# Mutations in a minibinder against a ricin B lectin domain-containing protein

The target was a ricin B lectin domain-containing protein from Agaricomycetes, or possibly one domain of it.

Target sequence: MVNSGSTYIFVNEKAGTVADLSGGDNKSIIGYENHNGDNQKWHAEQQGENFTFKNVATGQYLGIEGEPGENTPVVVVDHPFEWHVTQDDESWRLWVPGTKYNMDLSDHGNPTPGTPVTLWGKWAAGRNQCWRLQDGECIPPQMTDDGLTV

Starting minibinder sequence: MKLEPLNAKIVTVKDKDGEDRDVLMGEFIDLLKPGEPPVNAAFAIEEKDGKRKLRLIDPDEVEDPDLFHQKYREIVSDPDSKFQDEELINQL

Modelled complex:
Amino acid sequence: MVNSGSTYIFVNEKAGTVADLSGGDNKSIIGYENHNGDNQKWHAEQQGENFTFKNVATGQYLGIEGEPGENTPVVVVDHPFEWHVTQDDESWRLWVPGTKYNMDLSDHGNPTPGTPVTLWGKWAAGRNQCWRLQDGECIPPQMTDDGLTV
Amino acid sequence: MKLEPLNAKIVTVKDKDGEDRDVLMGEFIDLLKPGEPPVNAAFAIEEKDGKRKLRLIDPDEVEDPDLFHQKYREIVSDPDSKFQDEELINQL
Repeated sequence: MVNSGSTYIFVNEKAGTVADLSGGDNKSIIGYENHNGDNQKWHAEQQGENFTFKNVATGQYLGIEGEPGENTPVVVVDHPFEWHVTQDDESWRLWVPGTKYNMDLSDHGNPTPGTPVTLWGKWAAGRNQCWRLQDGECIPPQMTDDGLTV
Repeated sequence: MKLEPLNAKIVTVKDKDGEDRDVLMGEFIDLLKPGEPPVNAAFAIEEKDGKRKLRLIDPDEVEDPDLFHQKYREIVSDPDSKFQDEELINQL
């Protein structure tokens, strides 16, 4: 279940990479290996039946610019942008409301870092369009041996 | 699974080994999820024990995913892409 006020990392079910605000252009959302960076964390707030997702690093919102369509890039925008979120098995799909387009790791879910995240029509197998929403808050298991004093 | 075909056809694609495969692909209604947009799907048609069976496939199982999507777009834009093979429809 997606909870309002929670922070999530979006793990692509097919590739295992996460939705990452690119440090290269500070705009594009790409698939990248999880390094627990704030630019990979998304704060969820419910807006009626939909959700907004705010990037923890920049405060910008997951969204699009212009008209939704196949291969429209997913980017950050400076205004709230609503997503309709549905469950597909143990994962989630994020849709532009009122359209047939959901969030897609492009190139059929290529795990290569830098693969663009785009919009695409739903495919039944479509595991590259399914995202596990993991808790983005870590309570460090502060043991003794990794440079952090406990 | 409860899919009803909207625009679907059998087409031949090449799999990763370069072998021809018959695939039922197109646009379907998920009868268990009314109110959702149509879902796109592709199924390999395989023979086992003299009977045809459908297996849901992913575009990365084919040699040329771009050609695969081109064939898909041609099917869903053609109003005559009606699929009426009841043996296969009963497996959806």

All structures and binding outcomes described here were predicted by computation, and none was measured.

## The binder strands beside target K122 to A125

Trial 1 made N40->L in the binder's third strand. N40 formed backbone hydrogen bonds with target K122 and A124, while its side chain bonded to the K122 backbone and lay against target W123. The mutation was predicted to weaken binding, so the starting design remained the incumbent, the best design so far. Leucine kept the backbone pairing and touched target G121, K122 and W123, but these nonpolar contacts apparently did not repay the loss of the side-chain hydrogen bond.

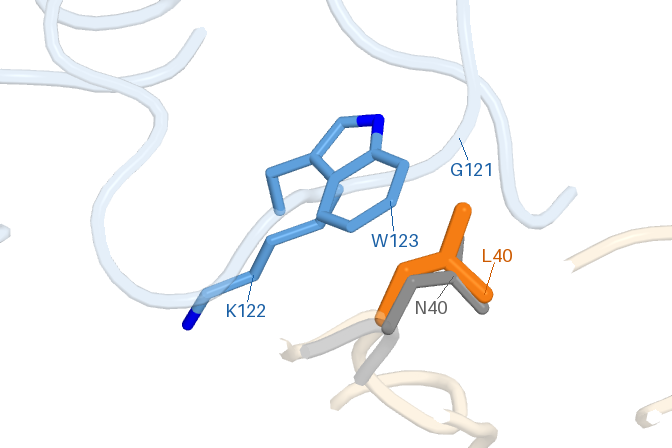
Binder N40->L beside target G121, K122 and W123, with the old side chain in gray, the new one in orange and target residues in blue. These views use one predicted model apiece and draw its polar contacts as dashes; the text counts only contacts that most of the models share.

Trial 2 introduced L56->F in the fourth strand, where the leucine rested on target A124 and A125. This change was computed to be unfavorable. Phenylalanine reached only A124, and elsewhere binder H69 lost its contact with target W123. A broad, rigid ring probably fitted this small alanine patch less well than leucine did.

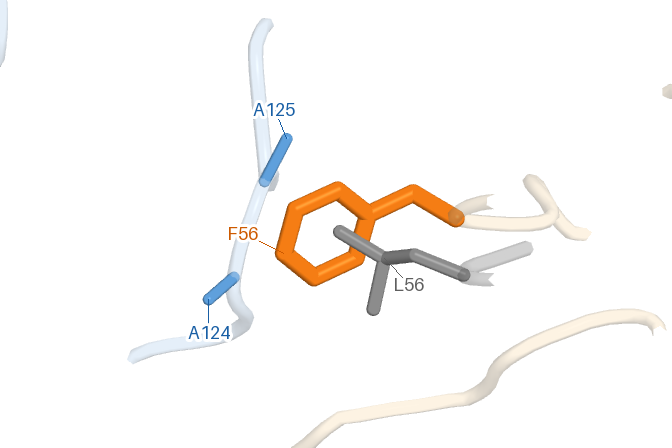
Binder L56->F with target A124 and A125.

In trial 3, A41->I replaced a third-strand alanine that only grazed target W123 and A124. Binding was predicted to weaken greatly. Isoleucine pressed against A124, and binder H69 gained a hydrogen bond and close contact with target H108. These additions did not explain the outcome, although a branched side chain directly after N40 may have crowded the paired backbones.

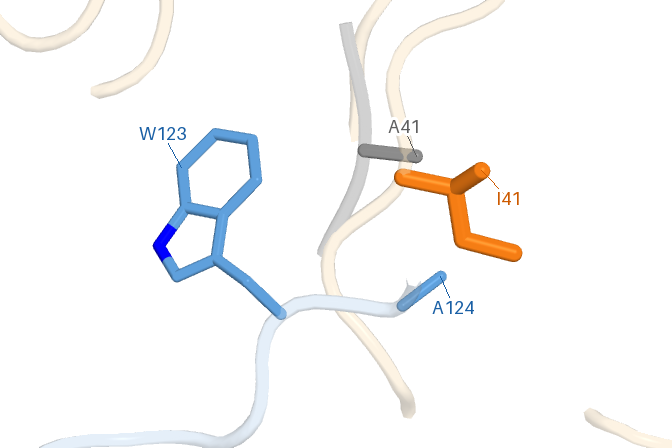
Binder A41->I with target W123 and A124.

Trial 4 tested A41->L at the same lightly contacting alanine. It was computed to be strongly unfavorable, and the starting design stayed in place. The binder could not be positioned reliably on the target, so no contacts could be assigned to the leucine. Since leucine branches farther from the backbone than isoleucine, added bulk seemed a likelier cause than the location of the branch.

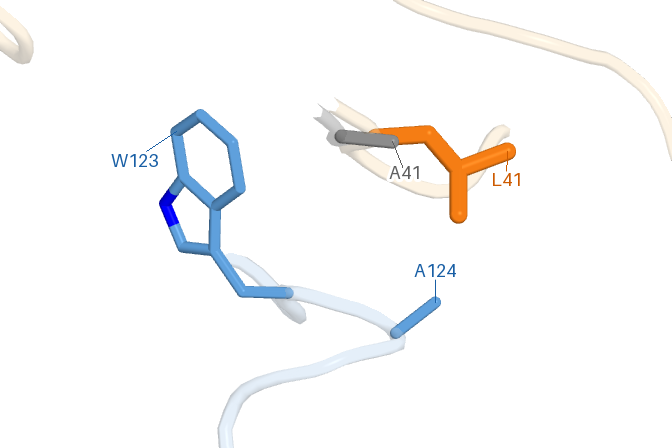
Binder A41->L near target W123 and A124.

## The loop facing target K14 and H108, and the adjoining surface

Trial 5 made P59->V in the binder loop after the fourth strand, where proline made only glancing contact with target H108. The mutation was predicted to strengthen binding, and this design became the incumbent, with V59 carried forward. Valine settled against H108. Its branched, nonpolar side chain probably covered the histidine ring better, and releasing proline's constraint on the backbone may also have helped.

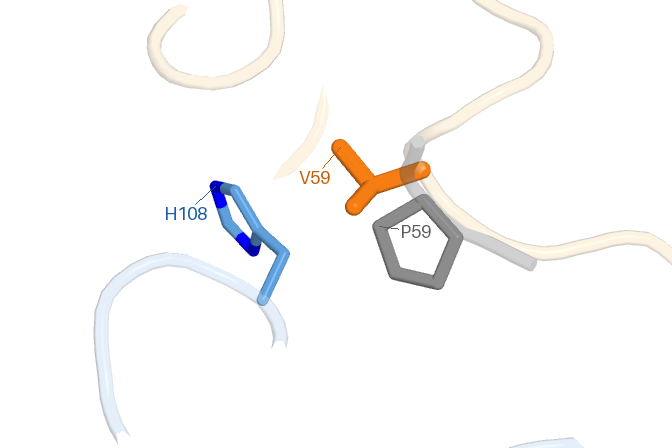
Binder P59->V beside target H108.

Trial 6 changed the next loop residue with D60->P. The aspartate had formed a salt bridge with target K14. Relative to the new incumbent, a large weakening of binding was predicted. Proline touched target H108 instead, the salt bridge disappeared, and binder P65 lost its own contact with H108. Removing the charge while restricting the backbone likely changed how this loop met the target, though the two effects could not be separated.

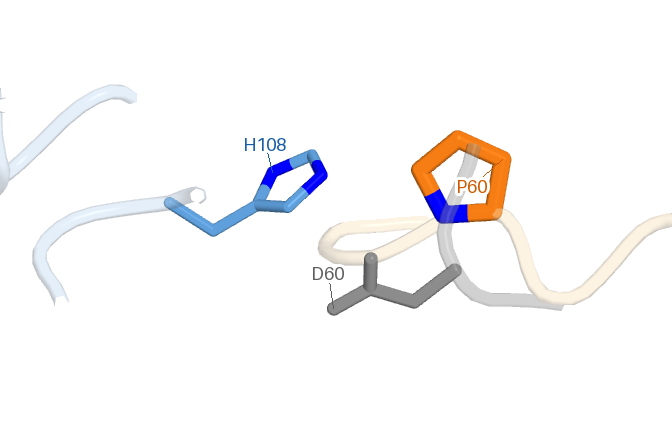
Binder D60->P near target H108, with the old binder superimposed on the new pose.

Trial 7 applied A41->L to the V59 incumbent, in which the alanine still brushed target W123 and A124. The computed effect was again highly unfavorable. As before, no dependable bound arrangement emerged, which suggested that the change at position 59 had done nothing to make room for a larger residue at position 41.

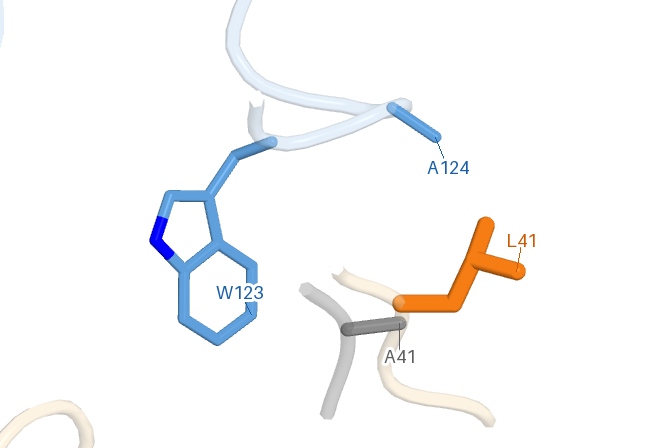
Binder A41->L shown with target W123 and A124.

In trial 8, H69->R altered a residue of the binder's first helix that lightly touched target H108 and W123. Arginine was predicted to weaken binding. It nevertheless lay against H108 and formed a hydrogen bond to it, so the contacts alone did not account for the result. The cost of ordering a long, charged side chain may have exceeded the value of that bond.

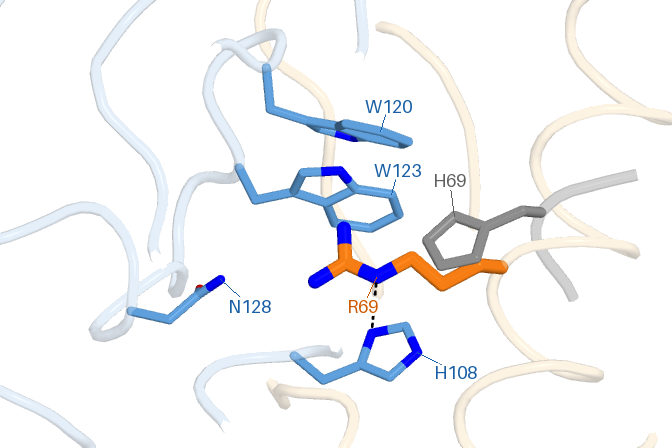
Binder H69->R among target H108, W120, W123 and N128.

## Side chains around target W123, A124 and H108

Trial 9 placed V39->Y in the third strand, where valine sat against target K122, W123 and A124. Predicted binding was essentially unchanged, and the incumbent was retained. Tyrosine kept the contacts with K122 and A124 but not W123. Binder M1 also came away from target A124, and binder P37 from target W95. The larger surface of the ring may have offset these losses without offering a net gain.

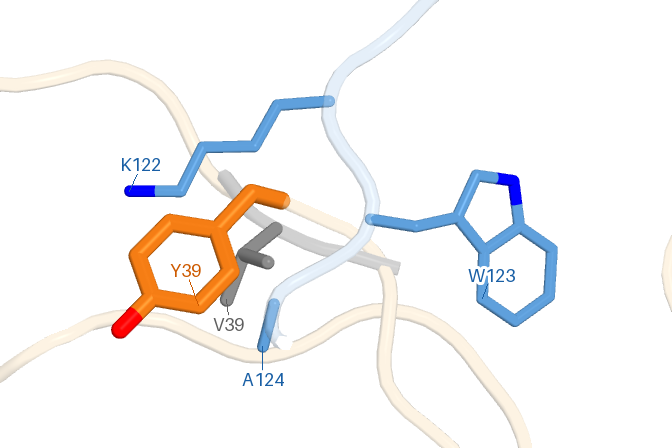
Binder V39->Y with target K122, W123 and A124.

Trial 10 made L56->F in the V59 incumbent, replacing the leucine that covered target A124 and A125. This time the mutation was predicted to weaken binding sharply. Phenylalanine touched both alanines, so a missing contact could not be the explanation common to this trial and trial 2. A mismatch in shape, against the target or within the binder itself, was more consistent with both.

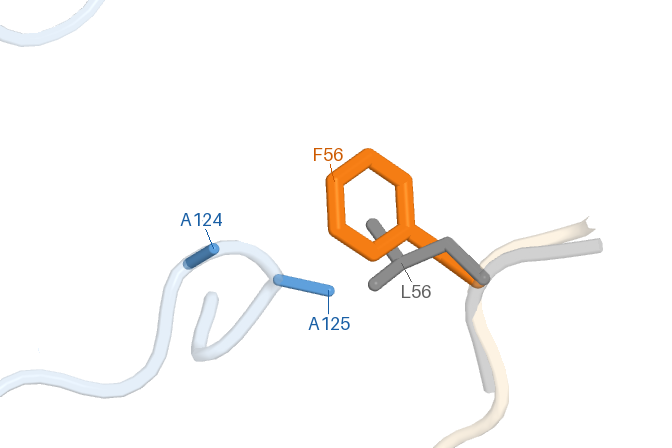
Binder L56->F beside target A124 and A125.

Trial 11 substituted A41->M at the alanine bordering target W123 and A124. Methionine was computed to be very unfavorable. It made contact with A124, but binder M1, P37 and V39 lost their contacts with target A124, W95 and W123, respectively. Even a flexible, unbranched side chain thus appeared to push neighboring parts of the interface apart, supporting a size limit at this position.

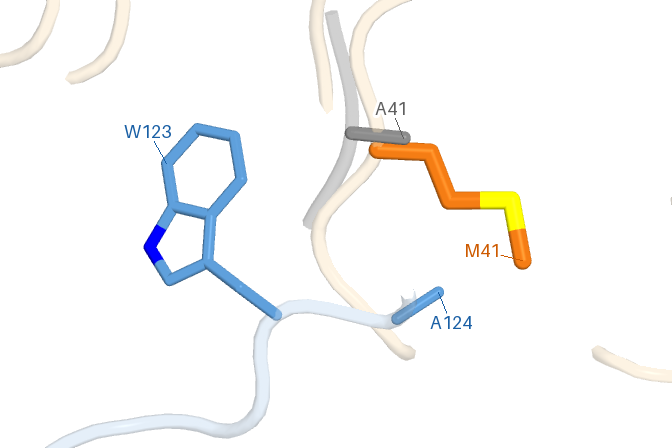
Binder A41->M with target W123 and A124.

In trial 12, V59->N exchanged the loop valine lying on target H108 for a polar residue of similar size. The exchange was predicted to weaken binding, and V59 was kept. Asparagine stayed against H108 and added a hydrogen bond to it, while binder H69 gained contact with target W120. One plausible reading was that stripping water from the amide cost more than the new bond returned, leaving a nonpolar group the better partner for this histidine.

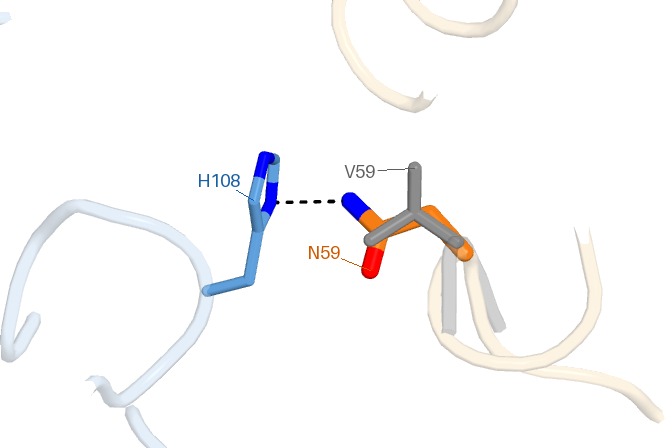
Binder V59->N beside target H108.

Trial 13 shortened the fourth-strand side chain that met target A124 and A125, through L56->V. The result was computed to be unfavorable. Valine only skimmed the two alanines, probably because it lacked the reach of leucine. Taken with the phenylalanine trials, this suggested that position 56 depended on length and shape as well as nonpolar character.

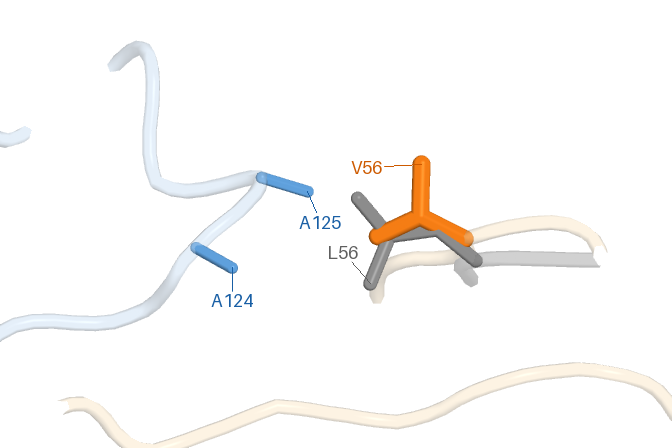
Binder L56->V with target A124 and A125.

Trial 14 made F68->W in the first helix, where phenylalanine leaned on target W123. The mutation was computed to be roughly neutral and was not carried forward. Tryptophan met the same target residue and found no additional partner. Either aromatic side chain seemed able to supply this contact, with no evident benefit from the larger ring system.

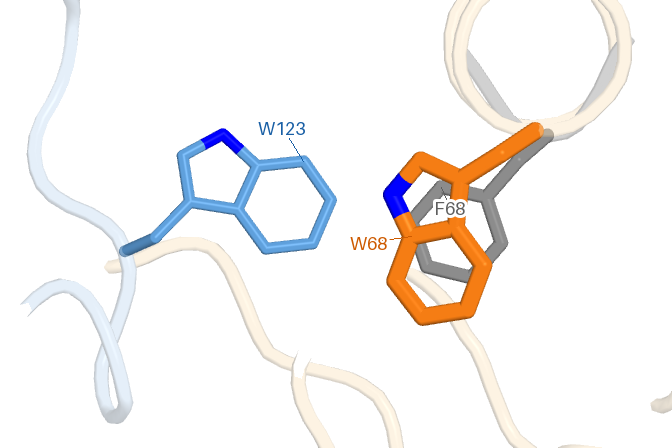
Binder F68->W next to target W123.

## The loop facing target K122, and the binder's first strand

Trial 15 introduced E36->R in the loop before the third strand, where glutamate formed a salt bridge with target K122. The charge reversal was predicted to weaken binding substantially. Arginine made only marginal contact with target H84, and binder P37 and V39 separated from target W95 and W123, respectively. The salt bridge had probably helped hold this stretch of the binder against the target, a role that a positive side chain could not fill opposite a lysine.

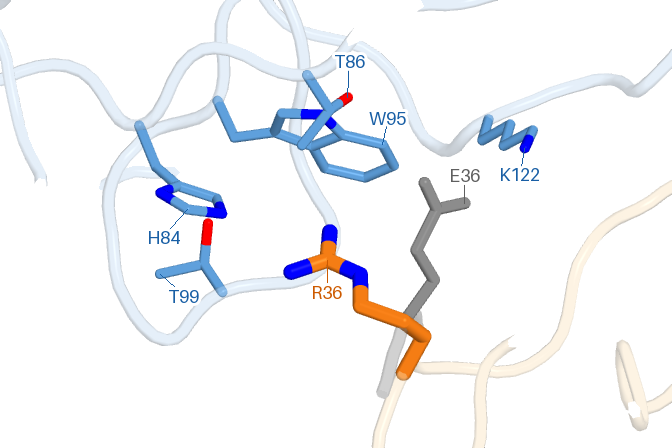
Binder E36->R with target H84, T86, W95, T99 and K122.

In trial 16, E36->F replaced the same partner of target K122 with an uncharged aromatic residue. This too was computed to be strongly unfavorable. Phenylalanine rested on target T86, while the same P37 and V39 contacts were lost. Because no positive charge had been introduced, loss of the salt bridge explained the two results more simply than repulsion did.

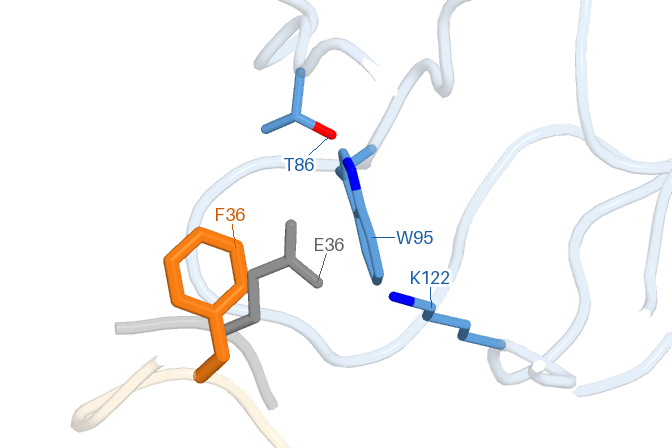
Binder E36->F with target T86, W95 and K122.

Trial 17 tested E36->I, putting a compact aliphatic side chain in place of the glutamate paired with target K122. A large loss of binding strength was predicted, and E36 was retained. Isoleucine had no persistent contact with the target. Basic, aromatic and aliphatic replacements had now fared alike, pointing to the negative charge as the likely requirement.

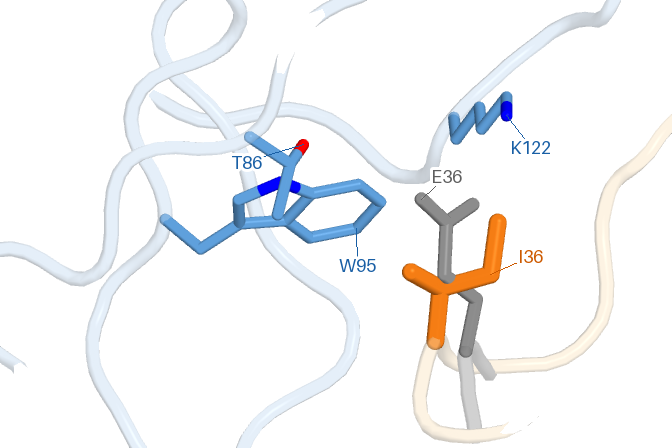
Binder E36->I near target T86, W95 and K122.

Trial 18 made T12->I in the binder's first strand, at a threonine with no sustained target contact. The mutation was computed to be favorable, and the design became the incumbent. Isoleucine did not engage the target either, so interface contacts offered no explanation. It is well suited to strands and more hydrophobic than threonine, and it may have improved packing within the binder.

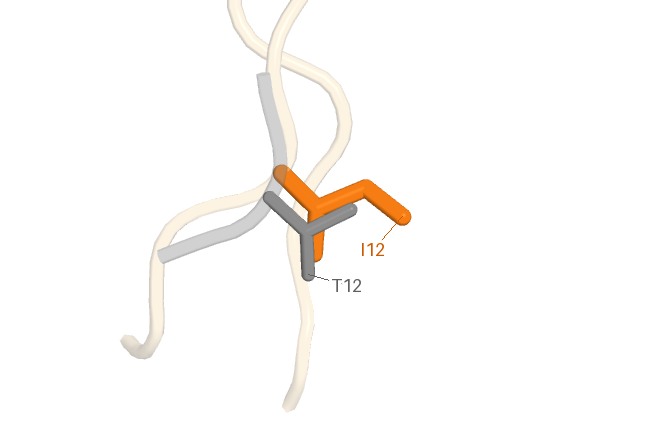
Binder T12->I, with no target residue near enough to be drawn.

## The resulting interface

The best design overall came from trial 18 and carried P59->V and T12->I. It was predicted to bind much more strongly than the starting design, and its interface was modelled with confidence.

Final minibinder sequence: MKLEPLNAKIVIVKDKDGEDRDVLMGEFIDLLKPGEPPVNAAFAIEEKDGKRKLRLIDVDEVEDPDLFHQKYREIVSDPDSKFQDEELINQL

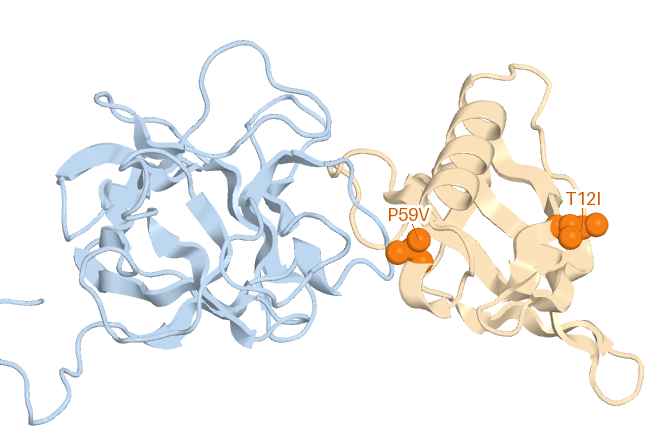
The whole final complex, with the target in pale blue, the binder in pale orange and the mutated side chains I12 and V59 as orange spheres.

The predictions favored a binder that paired a strand with the target segment from K122 to A124. Binder N40 supplied the backbone pairing and a side-chain hydrogen bond, flanked by valine at position 39, where tyrosine was tolerated, and a small alanine at 41. Leucine at 56 fitted target A124 and A125. Binder F68, H69 and Y72 gathered around target W123, with tryptophan an equivalent choice at 68. Binder P37 lay on target W95 and K100, although neither P37 nor Y72 was varied.

In the loops, the predictions favored acidic side chains opposite the target's lysines: binder E36 for target K122, and binder D60, alongside the untested D58, for target K14. Against target H108, nonpolar valine at binder position 59 was preferred to proline or asparagine. Away from the interface, isoleucine was preferred to threonine at 12.

The changes to avoid, by these predictions, were chiefly enlarging A41, removing the charge of E36, placing proline at 60 and putting phenylalanine at 56. Shortening L56 or exchanging N40 for leucine was also disfavored. So were asparagine at 59 and arginine at 69, even though each added a hydrogen bond to target H108.